The site on 5-carboxymethyl-2-hydroxymuconate isomerase from an unclassified Flavobacterium poses a problem of mixed chemistry. Its helices and adjoining loop intersperse hydrophobic side chains with charged and polar groups, so a binder must cover the former while compensating the latter for displaced water. The binder here is an antibody Fv, and every chain is numbered sequentially. All structures and binding outcomes are computed, and none is measured.

Target sequence: MPHFVIDCSENVIRLKSADDIMQEVFNAALSTELFIPSEIKVRINPFSYYNNGNSLNDFIHVFGYILEGRDTDQKAQLSKAIVSKLNATLPEVPVISINIKDFEKASYCNKTMV

Starting design: VH: QVQLQESGPGLVKPSETLSLTCTVSGGSDSSDILHLGWIRQPPGKGLEWIGSINEFGFTSYNPSLKSRVTISVDTSKNQFSLKMNSMTAADTAVYYCARREIRVRFLPSGMLYVMKDYWGQGTLVTVSS VL: QSALTQPPSVSGAPGQRVAISCTGSSAITFSDGYVHWYQQLPRTAPKLLIYGNSNRASGVPDRFSGSQSGTSASLVITGLQPEDEADYFCQSYDQSQLAYVFGTGTKVTVL

The two are predicted to dock like this:
Amino acid sequence: MPHFVIDCSENVIRLKSADDIMQEVFNAALSTELFIPSEIKVRINPFSYYNNGNSLNDFIHVFGYILEGRDTDQKAQLSKAIVSKLNATLPEVPVISINIKDFEKASYCNKTMV
Amino acid sequence: QVQLQESGPGLVKPSETLSLTCTVSGGSDSSDILHLGWIRQPPGKGLEWIGSINEFGFTSYNPSLKSRVTISVDTSKNQFSLKMNSMTAADTAVYYCARREIRVRFLPSGMLYVMKDYWGQGTLVTVSS
Amino acid sequence: QSALTQPPSVSGAPGQRVAISCTGSSAITFSDGYVHWYQQLPRTAPKLLIYGNSNRASGVPDRFSGSQSGTSASLVITGLQPEDEADYFCQSYDQSQLAYVFGTGTKVTVL
């Protein structure tokens, strides 16, 4: 059950709508064939208050949370797909980054499992 | 108008490497997601997905074939390729290349999902001494 | 070893209704995923008929329809015609293998 949480500076959603940014991340994740469409969850947090190392330049950072079982190359390709899509869509944003973290299978639970 | 054409040898000796190329021609609509894939069909049998490569170069492979399959793209020639090592008689099949274009949008009424497939005519590959 | 099972054959007279099932193993759930259907005429490449469970591909007649529930999906042909004699394959994504899978295939014979 992959979750992609998009943190960004508030100006980013003025450059491109929140819905469009979430759509781009969804499409990039789907294009990897690691997930089926109904599994992919995306949401966005625009920040009014932030500091980028003594700078107020725009940023986007994506936290990717996925179930364990993918290897390092698969996770690296997922990261590359999402950042590439965001960079193509928002080339004026100077900081675009992502990290991927695994959910442990044994401790993961959703509504259908209870 | 998108058209695909497989090219490569029709006969391969056991233990050798199969190399096929698919040439993509014609115009197409812009899509959100692009997958370029290979599928095979042994004579008189069903279809088996071999693998695919997306617009970012990310590959996905059938786990039963993954150890001996490589799919790659040459965008300068509008081509993508299949290499399959260690061919055996069980690998005799018609090999198809395919292009899948997907457009996805979230709407208030639900998710819009539009898919188009384009397939080559297929090329028979026989593995024989 | 396909995770998607189809009947090997079905038959019908012209004008009749035939249905082709596609049944997934417990690892494939159609409520959460998409099923695609292909028609393969003799000695030709497969042609997409139905994508995303129930959407007809361009140029596909209204007499072809698809549906799904749980681990089962169905392709229905109404008003069966001689040109519908072909092999039919479902396709879906096997999450446990991270791979697309074709069904075992169904031969439709028009009597």

## Light Tyr93Gly

Relative to the starting design, light Tyr93Gly makes the predicted interaction weaker. The tyrosine rests against target Glu33 and hydrogen-bonds to its backbone. Glycine has no side chain for either role, a plausible cause, although the variant cannot be placed reliably.

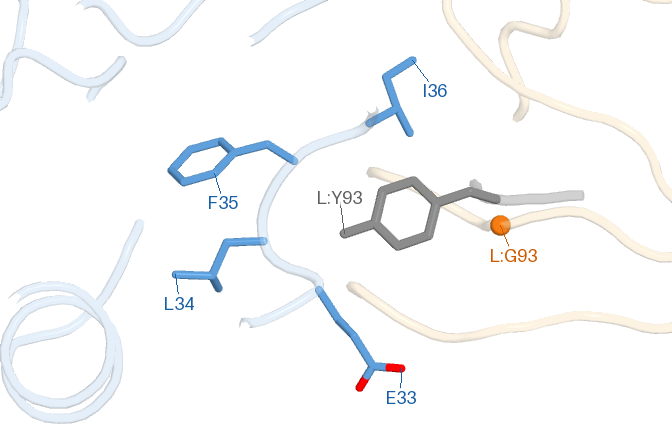
Light Tyr93Gly near target Glu33 to Ile36, with the old side chain gray, the new orange and target residues blue. In every panel, a dashed line is a polar contact in that particular model; the text counts only contacts that most of the models share.

## Heavy Phe56Gly

Judged against the starting design, the heavy Phe56Gly variant's modelled hold is about as firm, and the mutation is not kept. Packing against target Ala81, Ser84 and Lys85 disappears, suggesting that the ring contributes little overall.

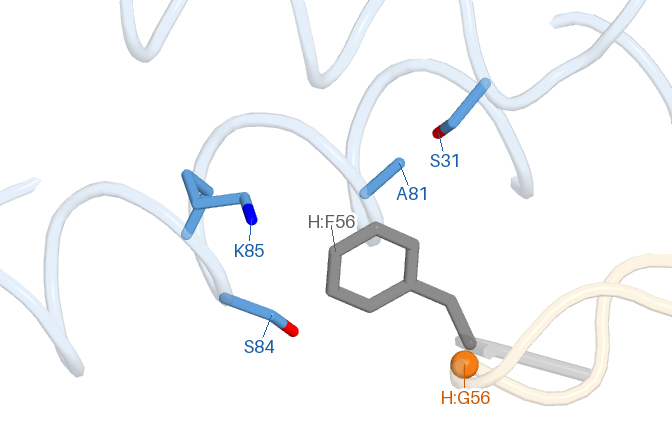
Heavy Phe56Gly with target Ala81, Ser84 and Lys85.

## Light Gly33Lys and Tyr100Ile

Next to the starting design, the variant with light Gly33Lys and Tyr100Ile is predicted to bind worse. Originally, the glycine grazes target Ile36 and the tyrosine lies against target Glu33. The new arrangement is uncertain, and either crowding by lysine or loss of the ring could be responsible.

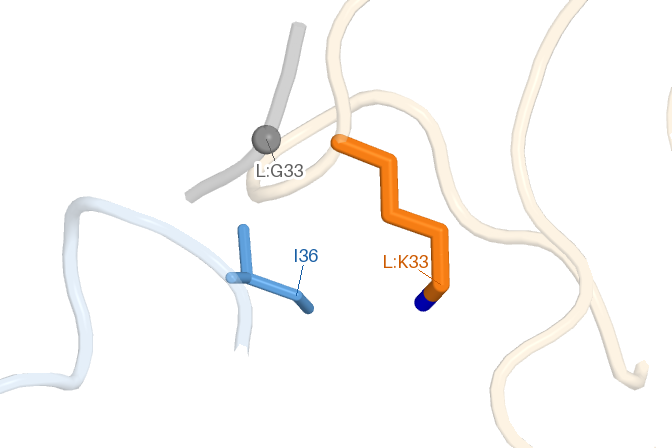
Light Gly33Lys beside target Ile36.

## Heavy His35Tyr and light Val35Leu

With heavy His35Tyr and light Val35Leu, we expect stronger binding than at the start, and both are carried forward. Tyrosine preserves histidine's hydrogen bond to the target Ser31 backbone and extends its packing from target Glu33 to Ser31. Light residue 35 makes no persistent contact in either form. Elsewhere, light Tyr34 gains a hydrogen bond while others to target Glu33 and Glu39 vanish, so the benefit has no single evident source.

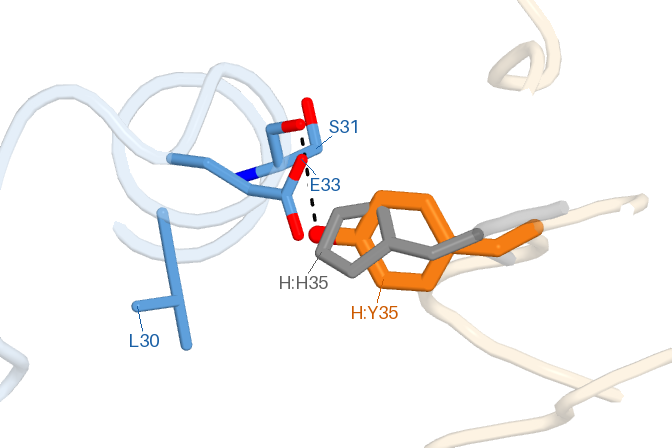
Heavy His35Tyr with target Leu30, Ser31 and Glu33.

## Heavy Phe58Thr and Arg105Gln

Heavy Phe58Thr and Arg105Gln render the binder far less potent in predicted binding than the best design so far. Beforehand, the phenylalanine meets target Gln77 and Lys80, and the arginine meets target Gln23. Removing both a ring and a positive charge may weaken two separate patches, but no dependable structure shows this.

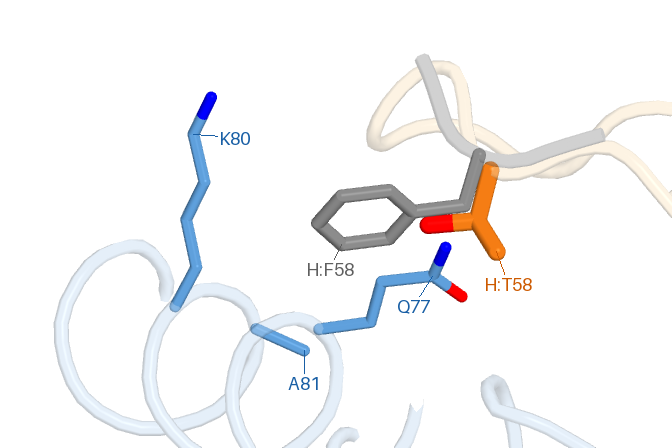
Heavy Phe58Thr with target Gln77, Lys80 and Ala81.

## Heavy Phe58Leu

If the best design so far acquires heavy Phe58Leu, the complex is predicted to be less stable. Leucine still reaches target Gln77 and Lys80, so the contacts leave the decline unexplained.

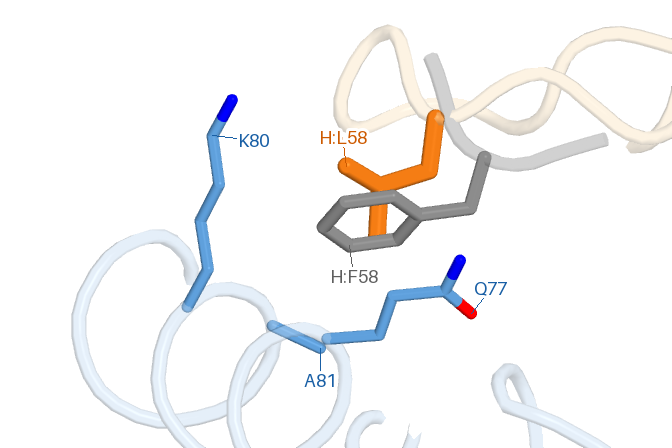
Heavy Phe58Leu with target Gln77, Lys80 and Ala81.

## Light Gln95Tyr

Relative to the best design so far, light Gln95Tyr makes the computed interaction stronger and is retained. Glutamine only brushes target Ile36, whereas tyrosine packs against target Phe35 and Ile36 and hydrogen-bonds to the former's backbone. A ring bearing a hydroxyl appears to suit this hydrophobic loop with its accessible backbone, although light Tyr34 loses its own bond there.

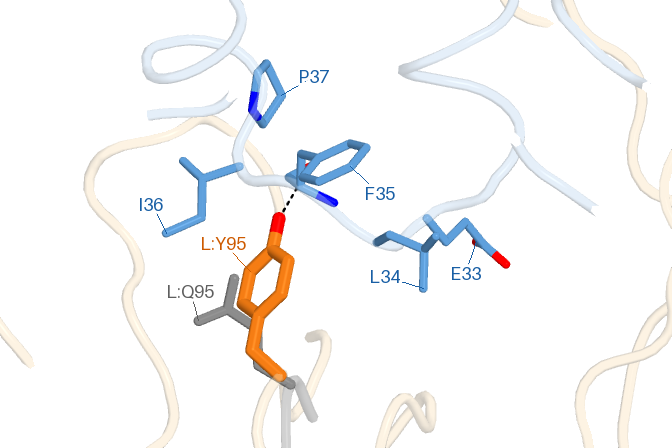
Light Gln95Tyr along target Glu33 to Pro37.

## Heavy Arg105Glu

Judged against the best design so far, the heavy Arg105Glu variant's predicted hold is far looser. Arginine lies along target Gln23, while glutamate finds no lasting partner. The shorter reach, the reversed charge or both probably account for the loss.

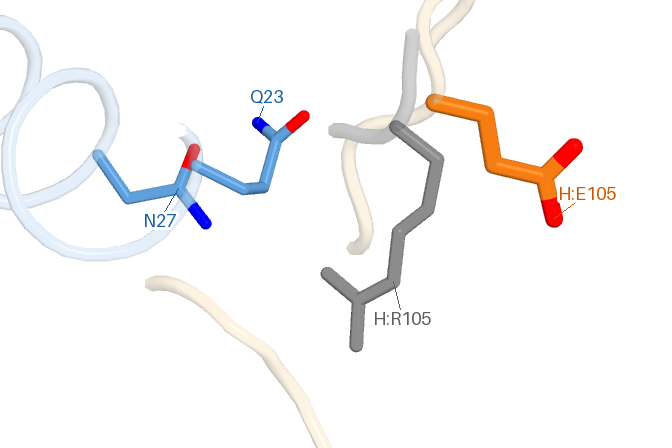
Heavy Arg105Glu with target Gln23 and Asn27.

## Light Tyr95Pro and Tyr100Glu

Next to the best design so far, the variant with light Tyr95Pro and Tyr100Glu is modelled to bind far worse. Proline cannot donate light Tyr95's hydrogen bond to target Phe35. Glutamate replaces a ring that packs against and hydrogen-bonds to target Glu33, possibly bringing like charges together. Both explanations are tentative because the variant's placement is unresolved.

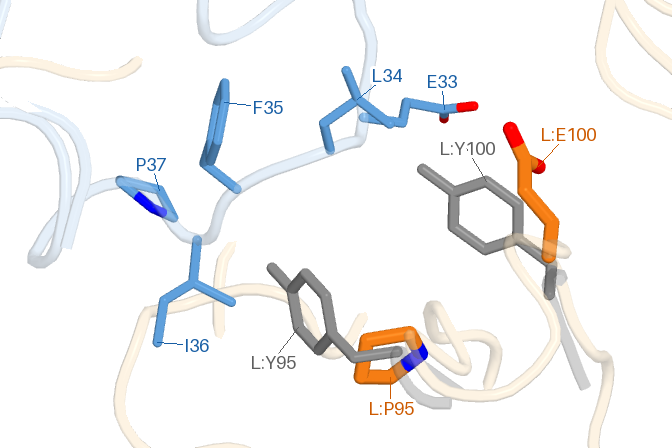
Light Tyr95Pro and Tyr100Glu along target Glu33 to Pro37.

## Heavy Phe106Val and light Tyr34Asn

With heavy Phe106Val and light Tyr34Asn, we expect stronger binding than with the best design so far, and both are adopted. Valine gives up packing against target Gln23 and Phe26 but keeps the backbone hydrogen bond to Gln23, while asparagine loses tyrosine's contact with target Pro37. Meanwhile, heavy Arg105 gains a salt bridge to target Asp20, and light Asp32 bonds to the target Ser38 backbone. The smaller side chains may let these polar pairs settle together.

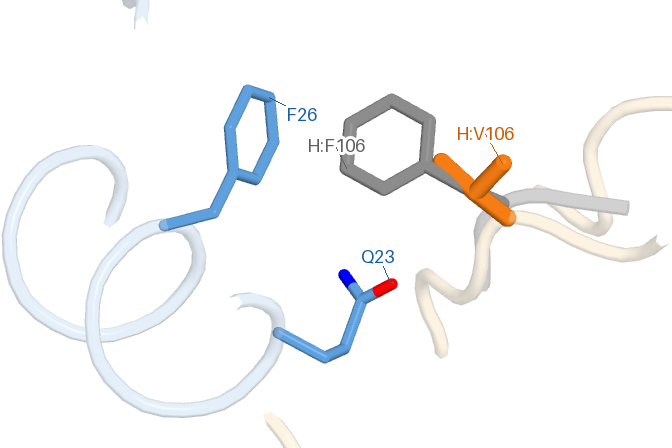
Heavy Phe106Val with target Gln23 and Phe26.

## Heavy Asp32Met and light Tyr93Leu

Heavy Asp32Met and light Tyr93Leu render the best design so far a less potent binder in the prediction. Methionine loses aspartate's backbone hydrogen bond to target Lys85, and leucine still touches target Glu33 but cannot reproduce tyrosine's bond to it. Heavy Val104 also loses its bond to target Gln23, so diminished hydrogen bonding is a likely cause.

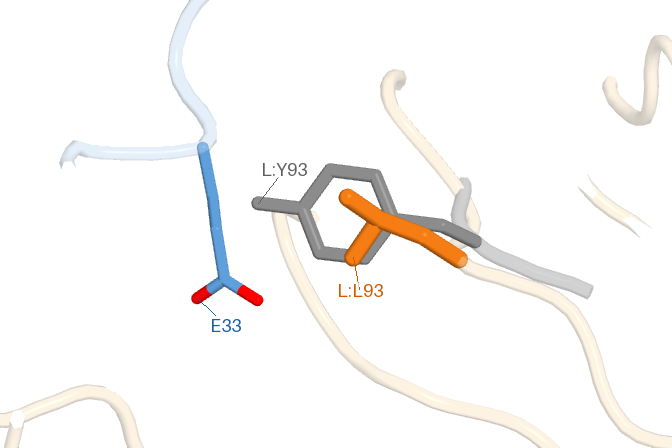
Light Tyr93Leu beside target Glu33.

## Heavy Tyr35Phe and Phe56Tyr

If the best design so far acquires heavy Tyr35Phe and Phe56Tyr, the modelled complex is about as stable, and neither is kept. Heavy residue 35 retains its packing without the hydrogen bond to target Ser31, suggesting a dispensable hydroxyl. Heavy residue 56 still covers target Ala81 and Ser84 but leaves Lys85.

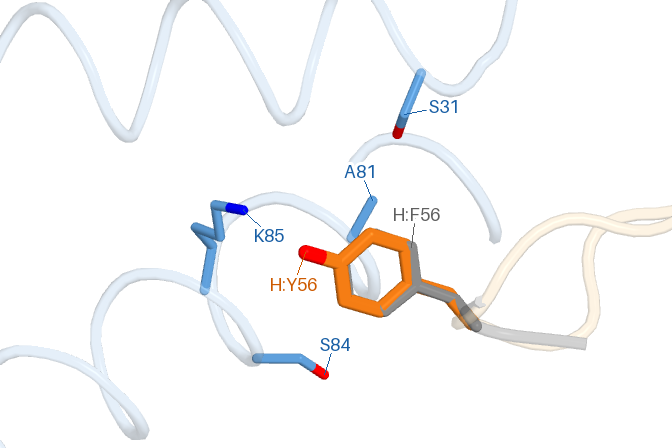
Heavy Phe56Tyr with target Ala81, Ser84 and Lys85.

## Heavy Tyr35Phe and Phe58Leu

Relative to the best design so far, heavy Tyr35Phe and Phe58Leu leave the predicted interaction about as strong, and are not adopted. Heavy Phe35 again packs without hydrogen bonding, while leucine keeps target Gln77 and exchanges target Lys80 for Thr32. Since leucine alone is unfavorable in an earlier design, its effect seems to depend on context.

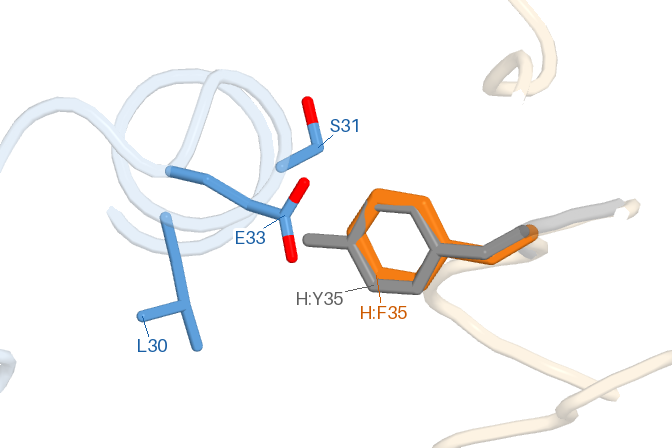
Heavy Tyr35Phe with target Leu30, Ser31 and Glu33.

## Heavy Ser52Gly and Arg105Glu

Judged against the best design so far, the variant with heavy Ser52Gly and Arg105Glu has a looser computed hold. Glycine forfeits only a marginal contact with target Glu33. Glutamate loses arginine's salt bridge to target Asp20 and packing against target Gln23, and neighboring backbone bonds to Gln23 also disappear. This fits the earlier charge reversal, though glycine may contribute.

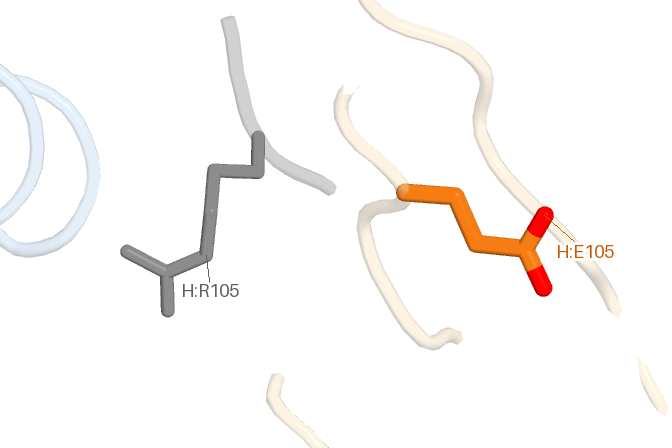
Heavy Arg105Glu, with the old binder overlaid on the new pose and no target residue near enough to draw.

## Heavy Phe56Leu and light Tyr95Asn

Next to the best design so far, the variant with heavy Phe56Leu and light Tyr95Asn is predicted to bind far worse. Leucine retains only target Ala81, and asparagine trades packing against target Phe35 and Ile36 for a hydrogen bond to target Glu39. The earlier tolerance of glycine at heavy 56 points toward the lost tyrosine, without isolating it.

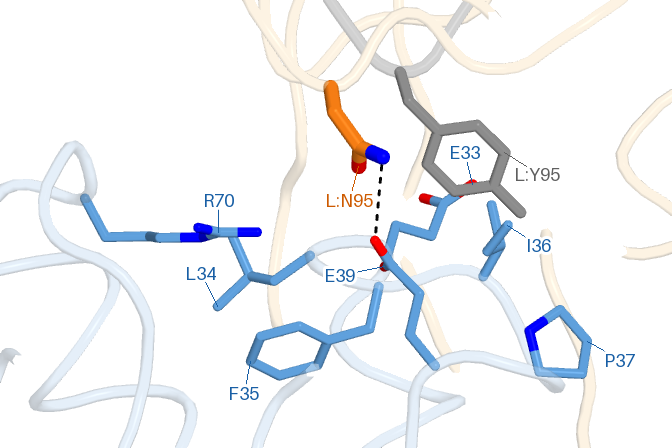
Light Tyr95Asn with target Phe35, Ile36 and Glu39.

## Heavy Ile33Tyr

For heavy Ile33Tyr, we expect far weaker binding than for the best design so far. Both side chains rest against target Leu30 and Ser31, so the contacts offer no explanation, though the larger ring may fit poorly.

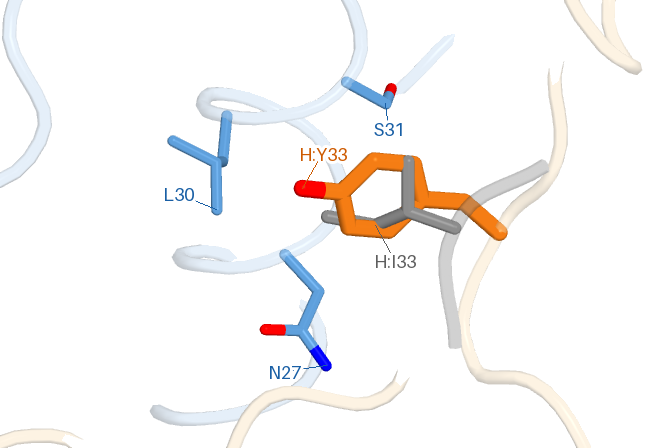
Heavy Ile33Tyr with target Asn27, Leu30 and Ser31.

## The resulting design

The best design overall carries heavy His35Tyr and Phe106Val with light Tyr34Asn, Val35Leu and Gln95Tyr. It is predicted to bind far better than the starting design, with moderate confidence in the modelled interface.

Final design: VH: QVQLQESGPGLVKPSETLSLTCTVSGGSDSSDILYLGWIRQPPGKGLEWIGSINEFGFTSYNPSLKSRVTISVDTSKNQFSLKMNSMTAADTAVYYCARREIRVRVLPSGMLYVMKDYWGQGTLVTVSS VL: QSALTQPPSVSGAPGQRVAISCTGSSAITFSDGNLHWYQQLPRTAPKLLIYGNSNRASGVPDRFSGSQSGTSASLVITGLQPEDEADYFCQSYDYSQLAYVFGTGTKVTVL

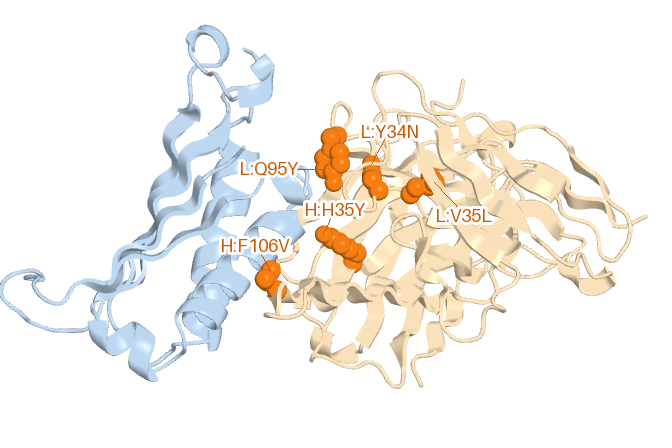
The final complex, with the target pale blue, the binder pale orange and side chains differing from the start as orange spheres.

The predictions favor aromatic side chains along target Ser31 to Ile36: tyrosines at light 93, 95 and, less certainly, 100, and tyrosine or phenylalanine at heavy 35. They also favor arginine at heavy 105, facing target Asp20 and flanked by valines whose backbones bond to target Gln23. Isoleucine suits heavy 33 and phenylalanine is the safer choice at heavy 58, whereas heavy 56 appears tolerant. Smaller residues at heavy 106 and light 34 are favored as a pair. The changes to avoid, on these predictions, are glutamate at heavy 105, tyrosine at heavy 33 and removal of the light-chain tyrosines at 93, 95 and 100.